A binder for this site on ribosomal protein L7Ae from Eubacteriaceae faces a mixed chemical problem. Greasy isoleucines and a proline lie among lysines, an arginine and polar amides, so covering the hydrocarbon means also accommodating groups that normally face water. Every structure and outcome here is a computational prediction, and none comes from an experiment.

Target sequence: MDNEKFYSFLGLCQRAGQVVSGEVAVNLQIQKRKIHLIILAKDASDNTKKKYTYQSQKNKIPILIFGNKELLGRAIGKEYRALIGIKDKNMAINLINIQRINNIGGETRV

Starting nanobody (VHH): QVQLQESGGGLVQAGGSLRLSCAVSGITVSGAFMYWYRQAPGKQRELVAIIFIDGDTAYADSAKGRFTISRDNTKNTVYLQMDNLKPEDTAVYYCNAQKLITLYWGQGTQVTVSS

Predicted structure:
Amino acid sequence: MDNEKFYSFLGLCQRAGQVVSGEVAVNLQIQKRKIHLIILAKDASDNTKKKYTYQSQKNKIPILIFGNKELLGRAIGKEYRALIGIKDKNMAINLINIQRINNIGGETRV
Amino acid sequence: QVQLQESGGGLVQAGGSLRLSCAVSGITVSGAFMYWYRQAPGKQRELVAIIFIDGDTAYADSAKGRFTISRDNTKNTVYLQMDNLKPEDTAVYYCNAQKLITLYWGQGTQVTVSS
Repeated sequence: MDNEKFYSFLGLCQRAGQVVSGEVAVNLQIQKRKIHLIILAKDASDNTKKKYTYQSQKNKIPILIFGNKELLGRAIGKEYRALIGIKDKNMAINLINIQRINNIGGETRV
Repeated sequence: QVQLQESGGGLVQAGGSLRLSCAVSGITVSGAFMYWYRQAPGKQRELVAIIFIDGDTAYADSAKGRFTISRDNTKNTVYLQMDNLKPEDTAVYYCNAQKLITLYWGQGTQVTVSS
């Protein structure tokens, strides 16, 4: 369970004011091109996963499927959160790096 | 099926340069987020560079100012230009693509920088 680094850094991003969460706020900031990473909980509904996978491709913003609603919410000082957007590019890069080190699902090699 | 094949690795003296290539088939590089990662012996894999779908780029601190990620959409190929190489850059370098939520990895190419 090496997810602690991800949640800890996500908390830092929130304290720096670089996190938006929830569908309304995230969609608004995506439209303003202020989001550099979408994080989606593994236990988000299939419809939510499909919607934000589409938004990721359409708006050219990378997406991570990571964690769960409870832990993502707690990491940013909120209740359950299925959806998080990261505004700062460098913080987005660090989260991607941390996730790829700990990534144990969702990839295909040919 | 999707394939990512890295090439261009090898042995190089410190201060030298290499250009890595990642030839991609099965998806278009302009429609995916493309990444370079590296893994040194005994260390965890680490991100080196990203080229986003819109062509914007980003770099890990260890790569800034020395490495450049680029792509050639007509050849469906991604590059990593590595300049001023140091022994600590010795690693297997991996190409990685993200299309939608699916990740694809290449098999890696060895880069060895001698002091």

Residues are numbered sequentially along each chain, not by an antibody scheme. Each mutant is built on, and compared with, the parent, meaning the best design so far.

## Mutant 1: position 98

We begin in the binder's CDR3 by changing glutamine 98 to phenylalanine. The glutamine hydrogen-bonds to the target's Arg100 and to the backbone of its Ile63. Taken on its own, the change appears to disfavor binding strongly in the prediction. No reliable pose emerges, probably because a bulky ring cannot replace the amide's hydrogen bonds.

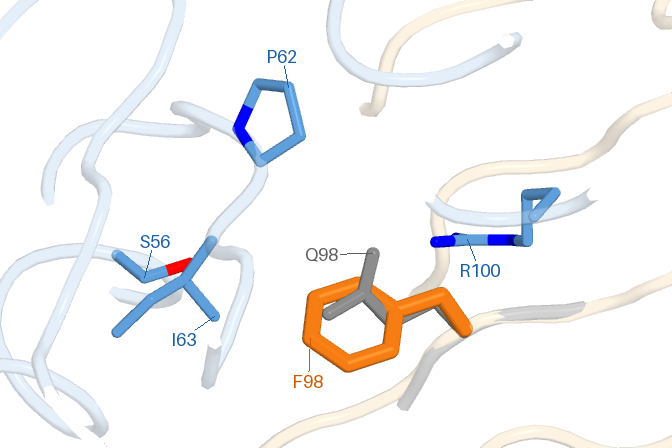
Glutamine 98 to phenylalanine, overlaid on the parent's pose near Ile63 and Arg100, with the old side chain gray, the new one orange and target residues blue. Each close-up shows one of several predicted models, with close polar atoms joined by dashes; the discussion ignores those that don't recur across predictions.

## Mutant 2: position 103

Next comes leucine 103 to lysine, also in CDR3. The leucine rests against the target's Arg100 and makes a backbone-to-backbone hydrogen bond with Thr108. The predicted consequence for complex formation is a large loss. The pose becomes uncertain, and a positive charge beside the arginine is a plausible cause.

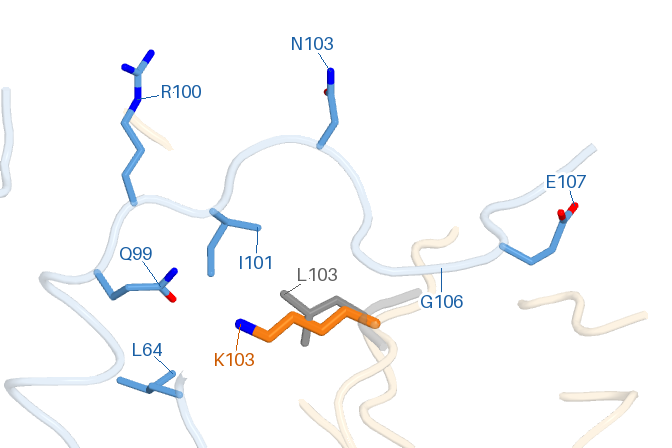
Leucine 103 to lysine, near the target's Arg100 and Glu107.

## Mutant 3: positions 33 and 104

This mutant combines phenylalanine 33 to arginine in CDR1 with tyrosine 104 to glutamate in CDR3. The phenylalanine lies against the target's Lys60, Ile61 and Pro62, while the tyrosine has no lasting contact. With both changes, predicted binding weakens sharply. The complex has no dependable model. Arginine may suit that largely nonpolar patch poorly, but the two effects cannot be separated.

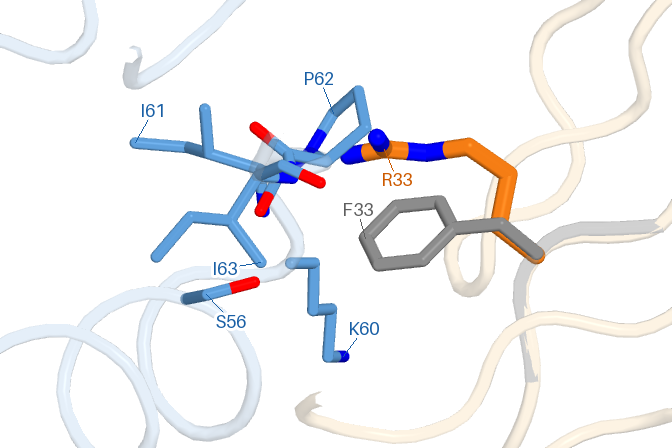
Phenylalanine 33 to arginine, overlaid on the parent's pose beside the target's Lys60, Ile61 and Pro62.

## Mutant 4: position 31

In CDR1 we change glycine 31 to serine. The glycine's backbone hydrogen-bonds to the target's Gln57. In this variant, modelled recognition is about equal to the parent's, so glycine stays. Serine keeps the same bond, as one might expect of a contact that needs no side chain.

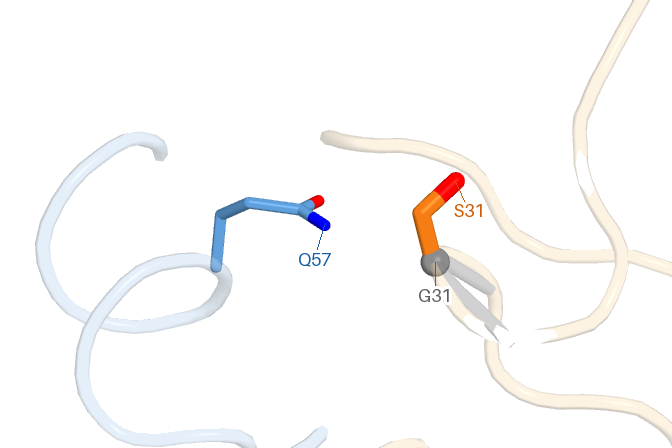
Glycine 31 to serine, beside the target's Gln57.

## Mutant 5: positions 35 and 54

Here tyrosine 35 to phenylalanine in CDR1 accompanies aspartate 54 to asparagine in CDR2. The tyrosine hydrogen-bonds to the target's Arg100, and the aspartate only grazes Lys60. Together, the changes are predicted to disfavor binding. Phe35 now simply leans on the arginine, and Asn54 on the lysine. Losing either the hydroxyl or the negative charge could be costly next to these basic residues.

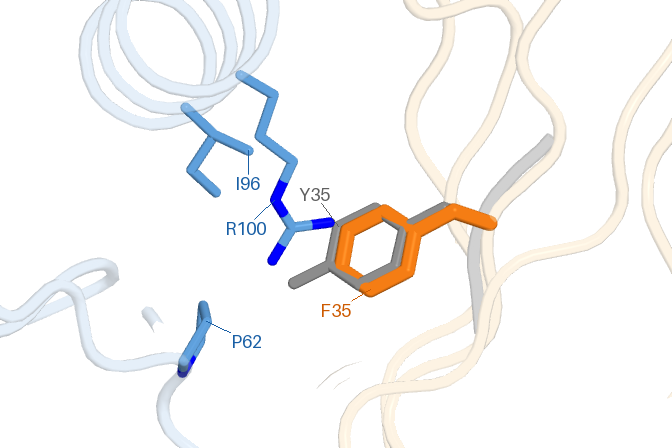
Tyrosine 35 to phenylalanine, near the target's Ile96 and Arg100.

## Mutant 6: position 52

Now we change phenylalanine 52 to isoleucine in CDR2, where the ring contacts the target's Pro62. The computed effect on complex formation is a loss. No convincing pose is found. Aromatic faces stack well on proline, which a shorter, branched side chain may be unable to imitate.

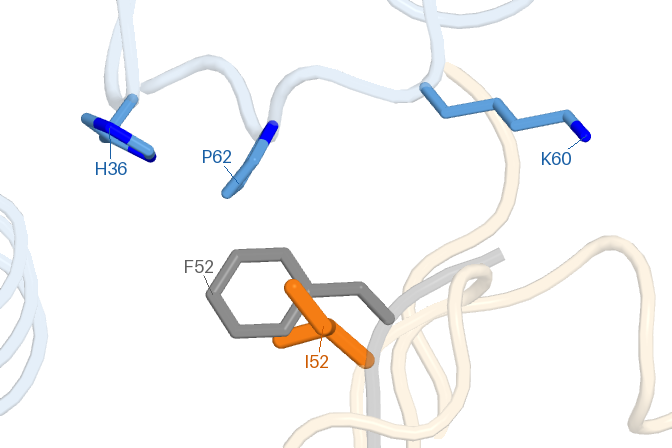
Phenylalanine 52 to isoleucine, near the target's His36, Lys60 and Pro62.

## Mutant 7: positions 33 and 101

Phenylalanine 33 to leucine is paired with isoleucine 101 to threonine in CDR3. The phenylalanine covers target residues Lys60 to Pro62, and the isoleucine touches Thr53 and Ile65. With this pair, modelled binding falls steeply. The binder's placement is unresolved. Both changes remove nonpolar surface, so either or both could be responsible.

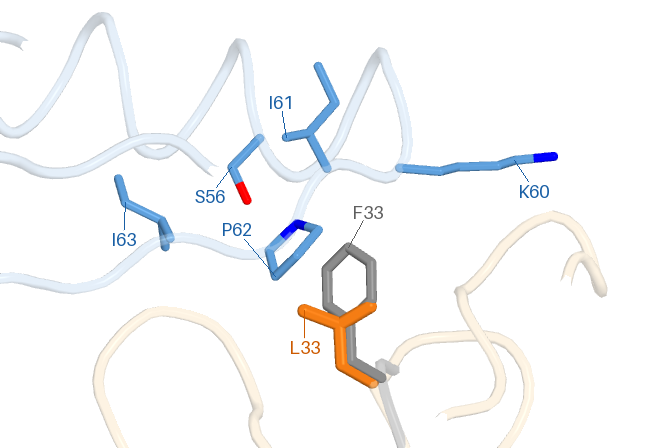
Phenylalanine 33 to leucine, beside the target's Lys60, Ile61 and Pro62.

## Mutant 8: positions 100 and 103

Within CDR3 we change leucine 100 to glutamate and leucine 103 to histidine. The first touches the target's Thr53 and Gln57, with a backbone hydrogen bond to the latter, and the second meets Arg100 and Thr108. Predicted recognition roughly matches that of the parent, which we keep.

Glu100 preserves the old contacts, whereas His103 makes none consistently. The binder's Gln98 loses its bond to Arg100, while its framework Leu47 gains contact with Ile96. Gains and losses may be cancelling.

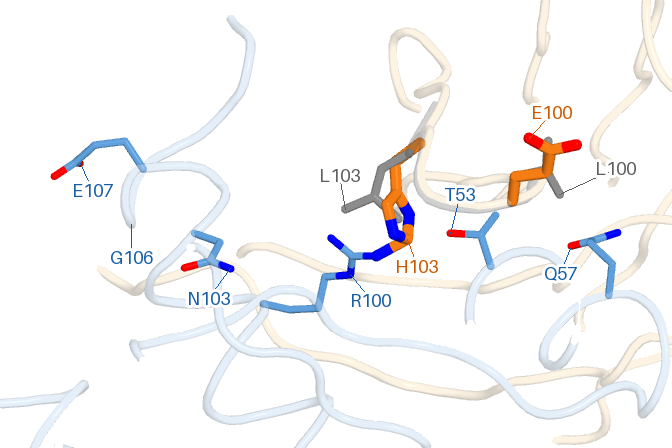
Leucine 100 to glutamate and leucine 103 to histidine, with the target's Thr53, Gln57 and Arg100.

## Mutant 9: positions 56 and 104

Aspartate 56 to glutamate in CDR2 comes with tyrosine 104 to lysine. The aspartate forms a salt bridge with the target's Lys89, and the tyrosine has no regular partner. Taken together, they appear to reduce predicted binding. Yet Glu56 retains the bridge and Lys104 adds one to the target's Glu107. These contacts do not explain the loss.

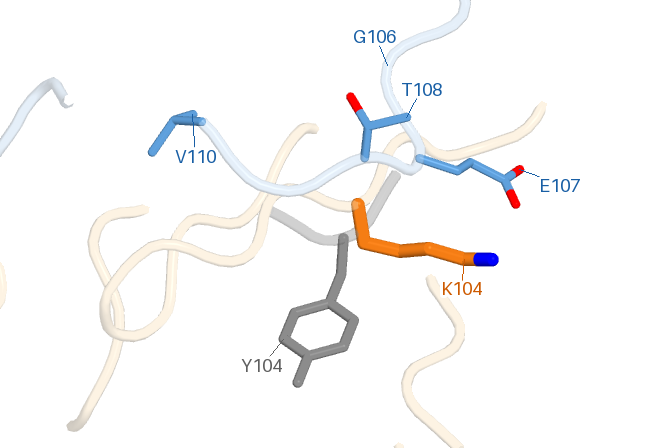
Tyrosine 104 to lysine, near the target's Glu107.

## Mutant 10: position 103

We change leucine 103 to isoleucine, moving the branch point of the side chain that lies on the target's Arg100. For the modelled complex, this is a loss. The arginine contact and the backbone bond to Thr108 both survive, leaving no evident cause.

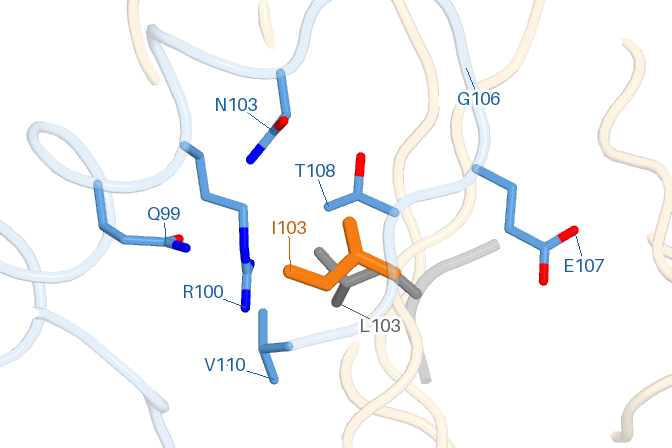
Leucine 103 to isoleucine, near the target's Arg100 and Thr108.

## Mutant 11: position 33

This time phenylalanine 33 to asparagine is the only change, at the ring covering the target's Lys60, Ile61 and Pro62. With it, predicted binding weakens greatly. No trustworthy pose remains, suggesting that a small polar amide cannot stand in for the broad hydrophobic ring.

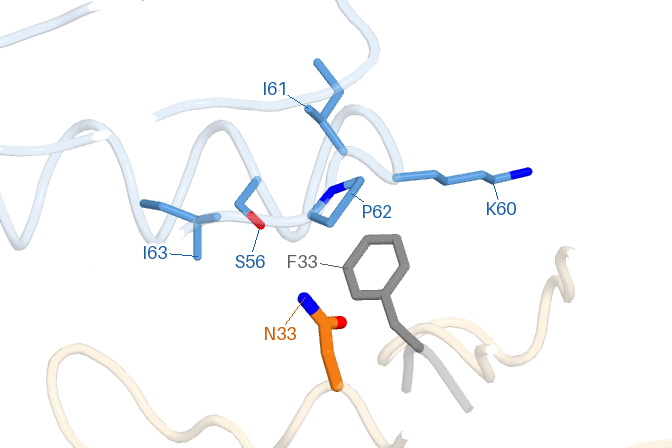
Phenylalanine 33 to asparagine, beside the target's Lys60, Ile61 and Pro62.

## Mutant 12: position 50

In CDR2 we change isoleucine 50 to leucine. The isoleucine just brushes the target's Ile93 and Ile96. Computed recognition improves, and this variant becomes the parent. Leu50 settles against Ile93, as does the binder's Leu47, and its Ala58 reaches the target's Lys89. Different branching probably lets this part of the binder sit more snugly on the helix.

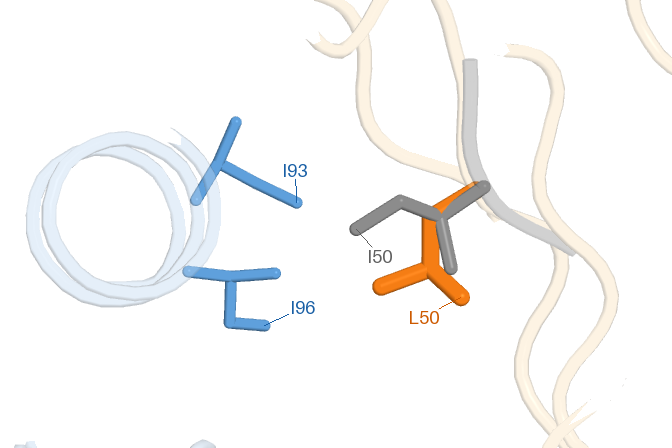
Isoleucine 50 to leucine, facing the target's Ile93 and Ile96.

## Mutant 13: position 33

Phenylalanine 33 to tyrosine adds a hydroxyl to the ring lying on target residues Lys60 to Pro62. By itself, the change is predicted to disfavor binding heavily. The pose is again unreliable. Since even tyrosine fares badly, the position seems to need phenylalanine's particular size and nonpolar character.

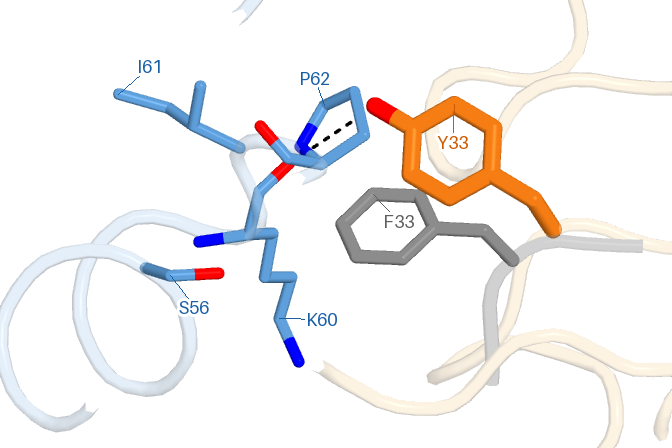
Phenylalanine 33 to tyrosine, beside the target's Lys60, Ile61 and Pro62.

## Mutant 14: position 103

We change leucine 103 to tyrosine. In the current parent, the leucine touches the target's Val110 and keeps its backbone bond with Thr108. The expected result for complex formation is a loss. Tyr103 trades those contacts for packing on Arg100 and a hydrogen bond to the Ile63 backbone, while the binder's Leu100 loses its backbone bond to Gln57. The ring may be displacing CDR3.

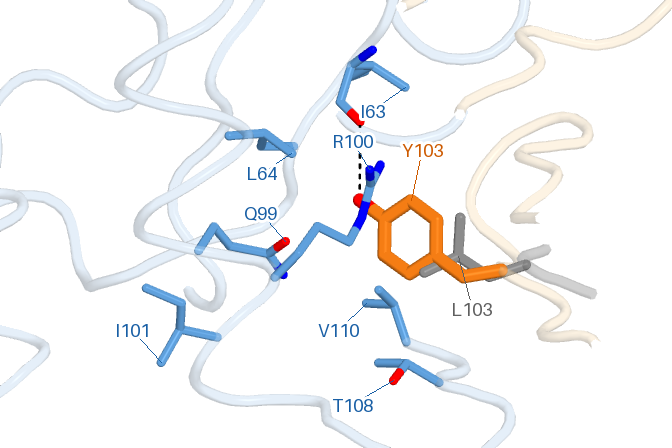
Leucine 103 to tyrosine, among the target's Ile63, Arg100, Thr108 and Val110.

## Mutant 15: position 96

Asparagine 96 to glutamine lengthens a CDR3 residue that makes no sustained contact with the target. With this change, predicted binding improves, and we carry it forward. Gln96 both hydrogen-bonds to and lies against the target's Arg100. The extra methylene likely brings the amide within reach.

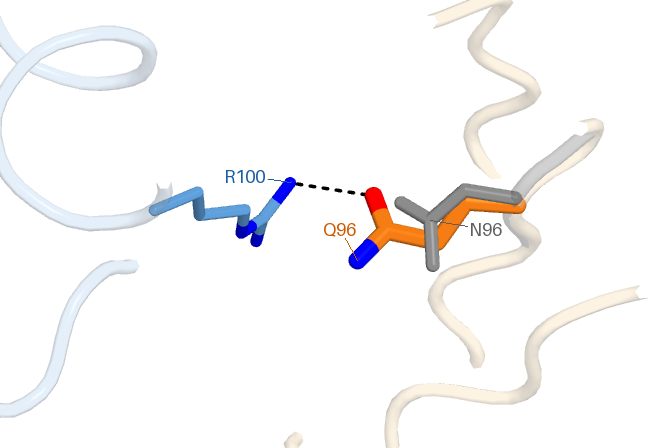
Asparagine 96 to glutamine, beside the target's Arg100.

## Mutant 16: position 50

Now we change leucine 50 to tyrosine, where the leucine rests on the target's Ile93. Modelled recognition is far poorer than in the parent. Tyr50 still meets Ile93, but the binder's Phe52 and Ala58 both lose Lys89, and Ala58 also loses Ile93. The larger side chain probably props CDR2 away from the helix.

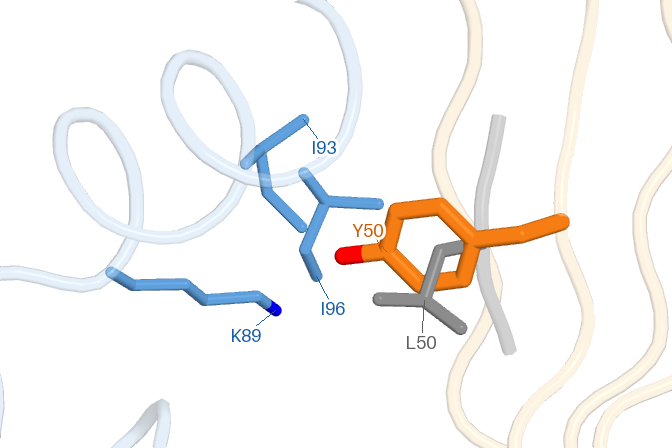
Leucine 50 to tyrosine, near the target's Lys89, Ile93 and Ile96.

## Mutant 17: positions 52 and 59

In CDR2, phenylalanine 52 to tyrosine accompanies tyrosine 59 to phenylalanine. Phe52 contacts the target's His36, Pro62 and Lys89, while Tyr59 has no persistent contact. Jointly, the changes are predicted to favor binding, and both are kept.

Tyr52 retains the ring's packing and adds a hydrogen bond to the His36 backbone, while Phe59 skims Ile93. The binder's Leu47 gains contact with Ile96, though its Gln96 no longer packs against Arg100. The new hydrogen bond is an appealing explanation, but neither change is tested alone.

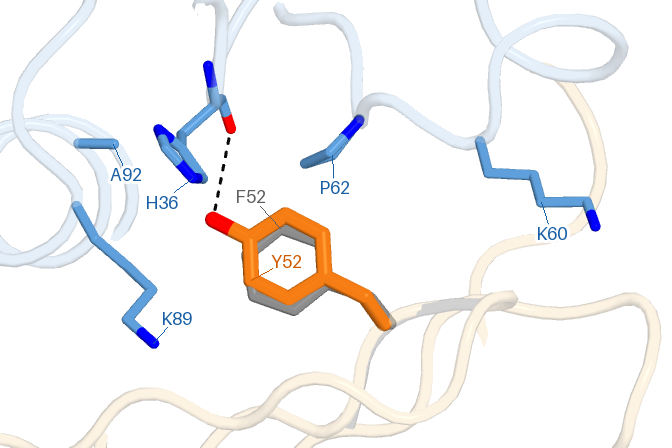
Phenylalanine 52 to tyrosine, among the target's His36, Pro62 and Lys89.

## The resulting design

The best design overall carries isoleucine 50 to leucine, phenylalanine 52 to tyrosine, tyrosine 59 to phenylalanine and asparagine 96 to glutamine. It is predicted to bind far better than the starting nanobody, with a confidently modelled interface.

Final sequence: QVQLQESGGGLVQAGGSLRLSCAVSGITVSGAFMYWYRQAPGKQRELVALIYIDGDTAFADSAKGRFTISRDNTKNTVYLQMDNLKPEDTAVYYCQAQKLITLYWGQGTQVTVSS

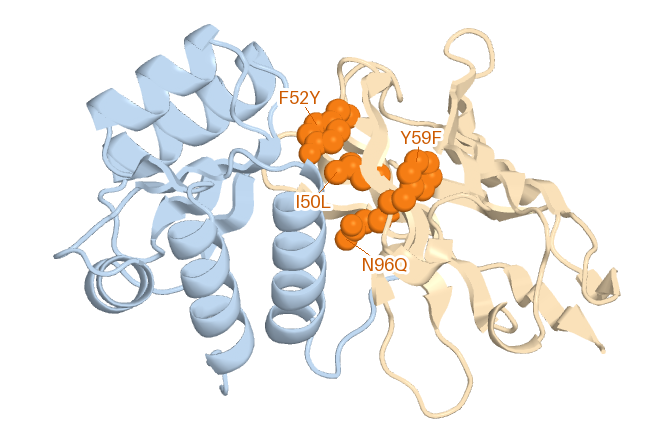
The final complex, with the target pale blue, the binder pale orange and side chains that differ from the start as orange spheres.

## What this target wants

The predictions favor aromatic rings around the target's Pro62: phenylalanine specifically at binder position 33, and a ring at 52, where tyrosine can also bond to the His36 backbone. Against the helix bearing Ile93, they favor moderate aliphatic bulk, with leucine at 50 alongside Leu47.

The target's Arg100 is best met by neutral hydrogen-bonding groups, supplied by the binder's Tyr35, Tyr37, Gln96 and Gln98, with leucine at 103 packing alongside. The modelled interface also retains the binder's Asp56 against Lys89, and its Leu100 and Ile101 against Thr53, though none of these is changed in isolation.

The predictions argue against replacing Phe33, putting phenylalanine at 98, trading the ring at 52 for isoleucine, crowding position 50 or placing lysine at 103. A new salt bridge or hydrogen bond is no guarantee of better predicted binding, so judge each change by what happens across the whole interface.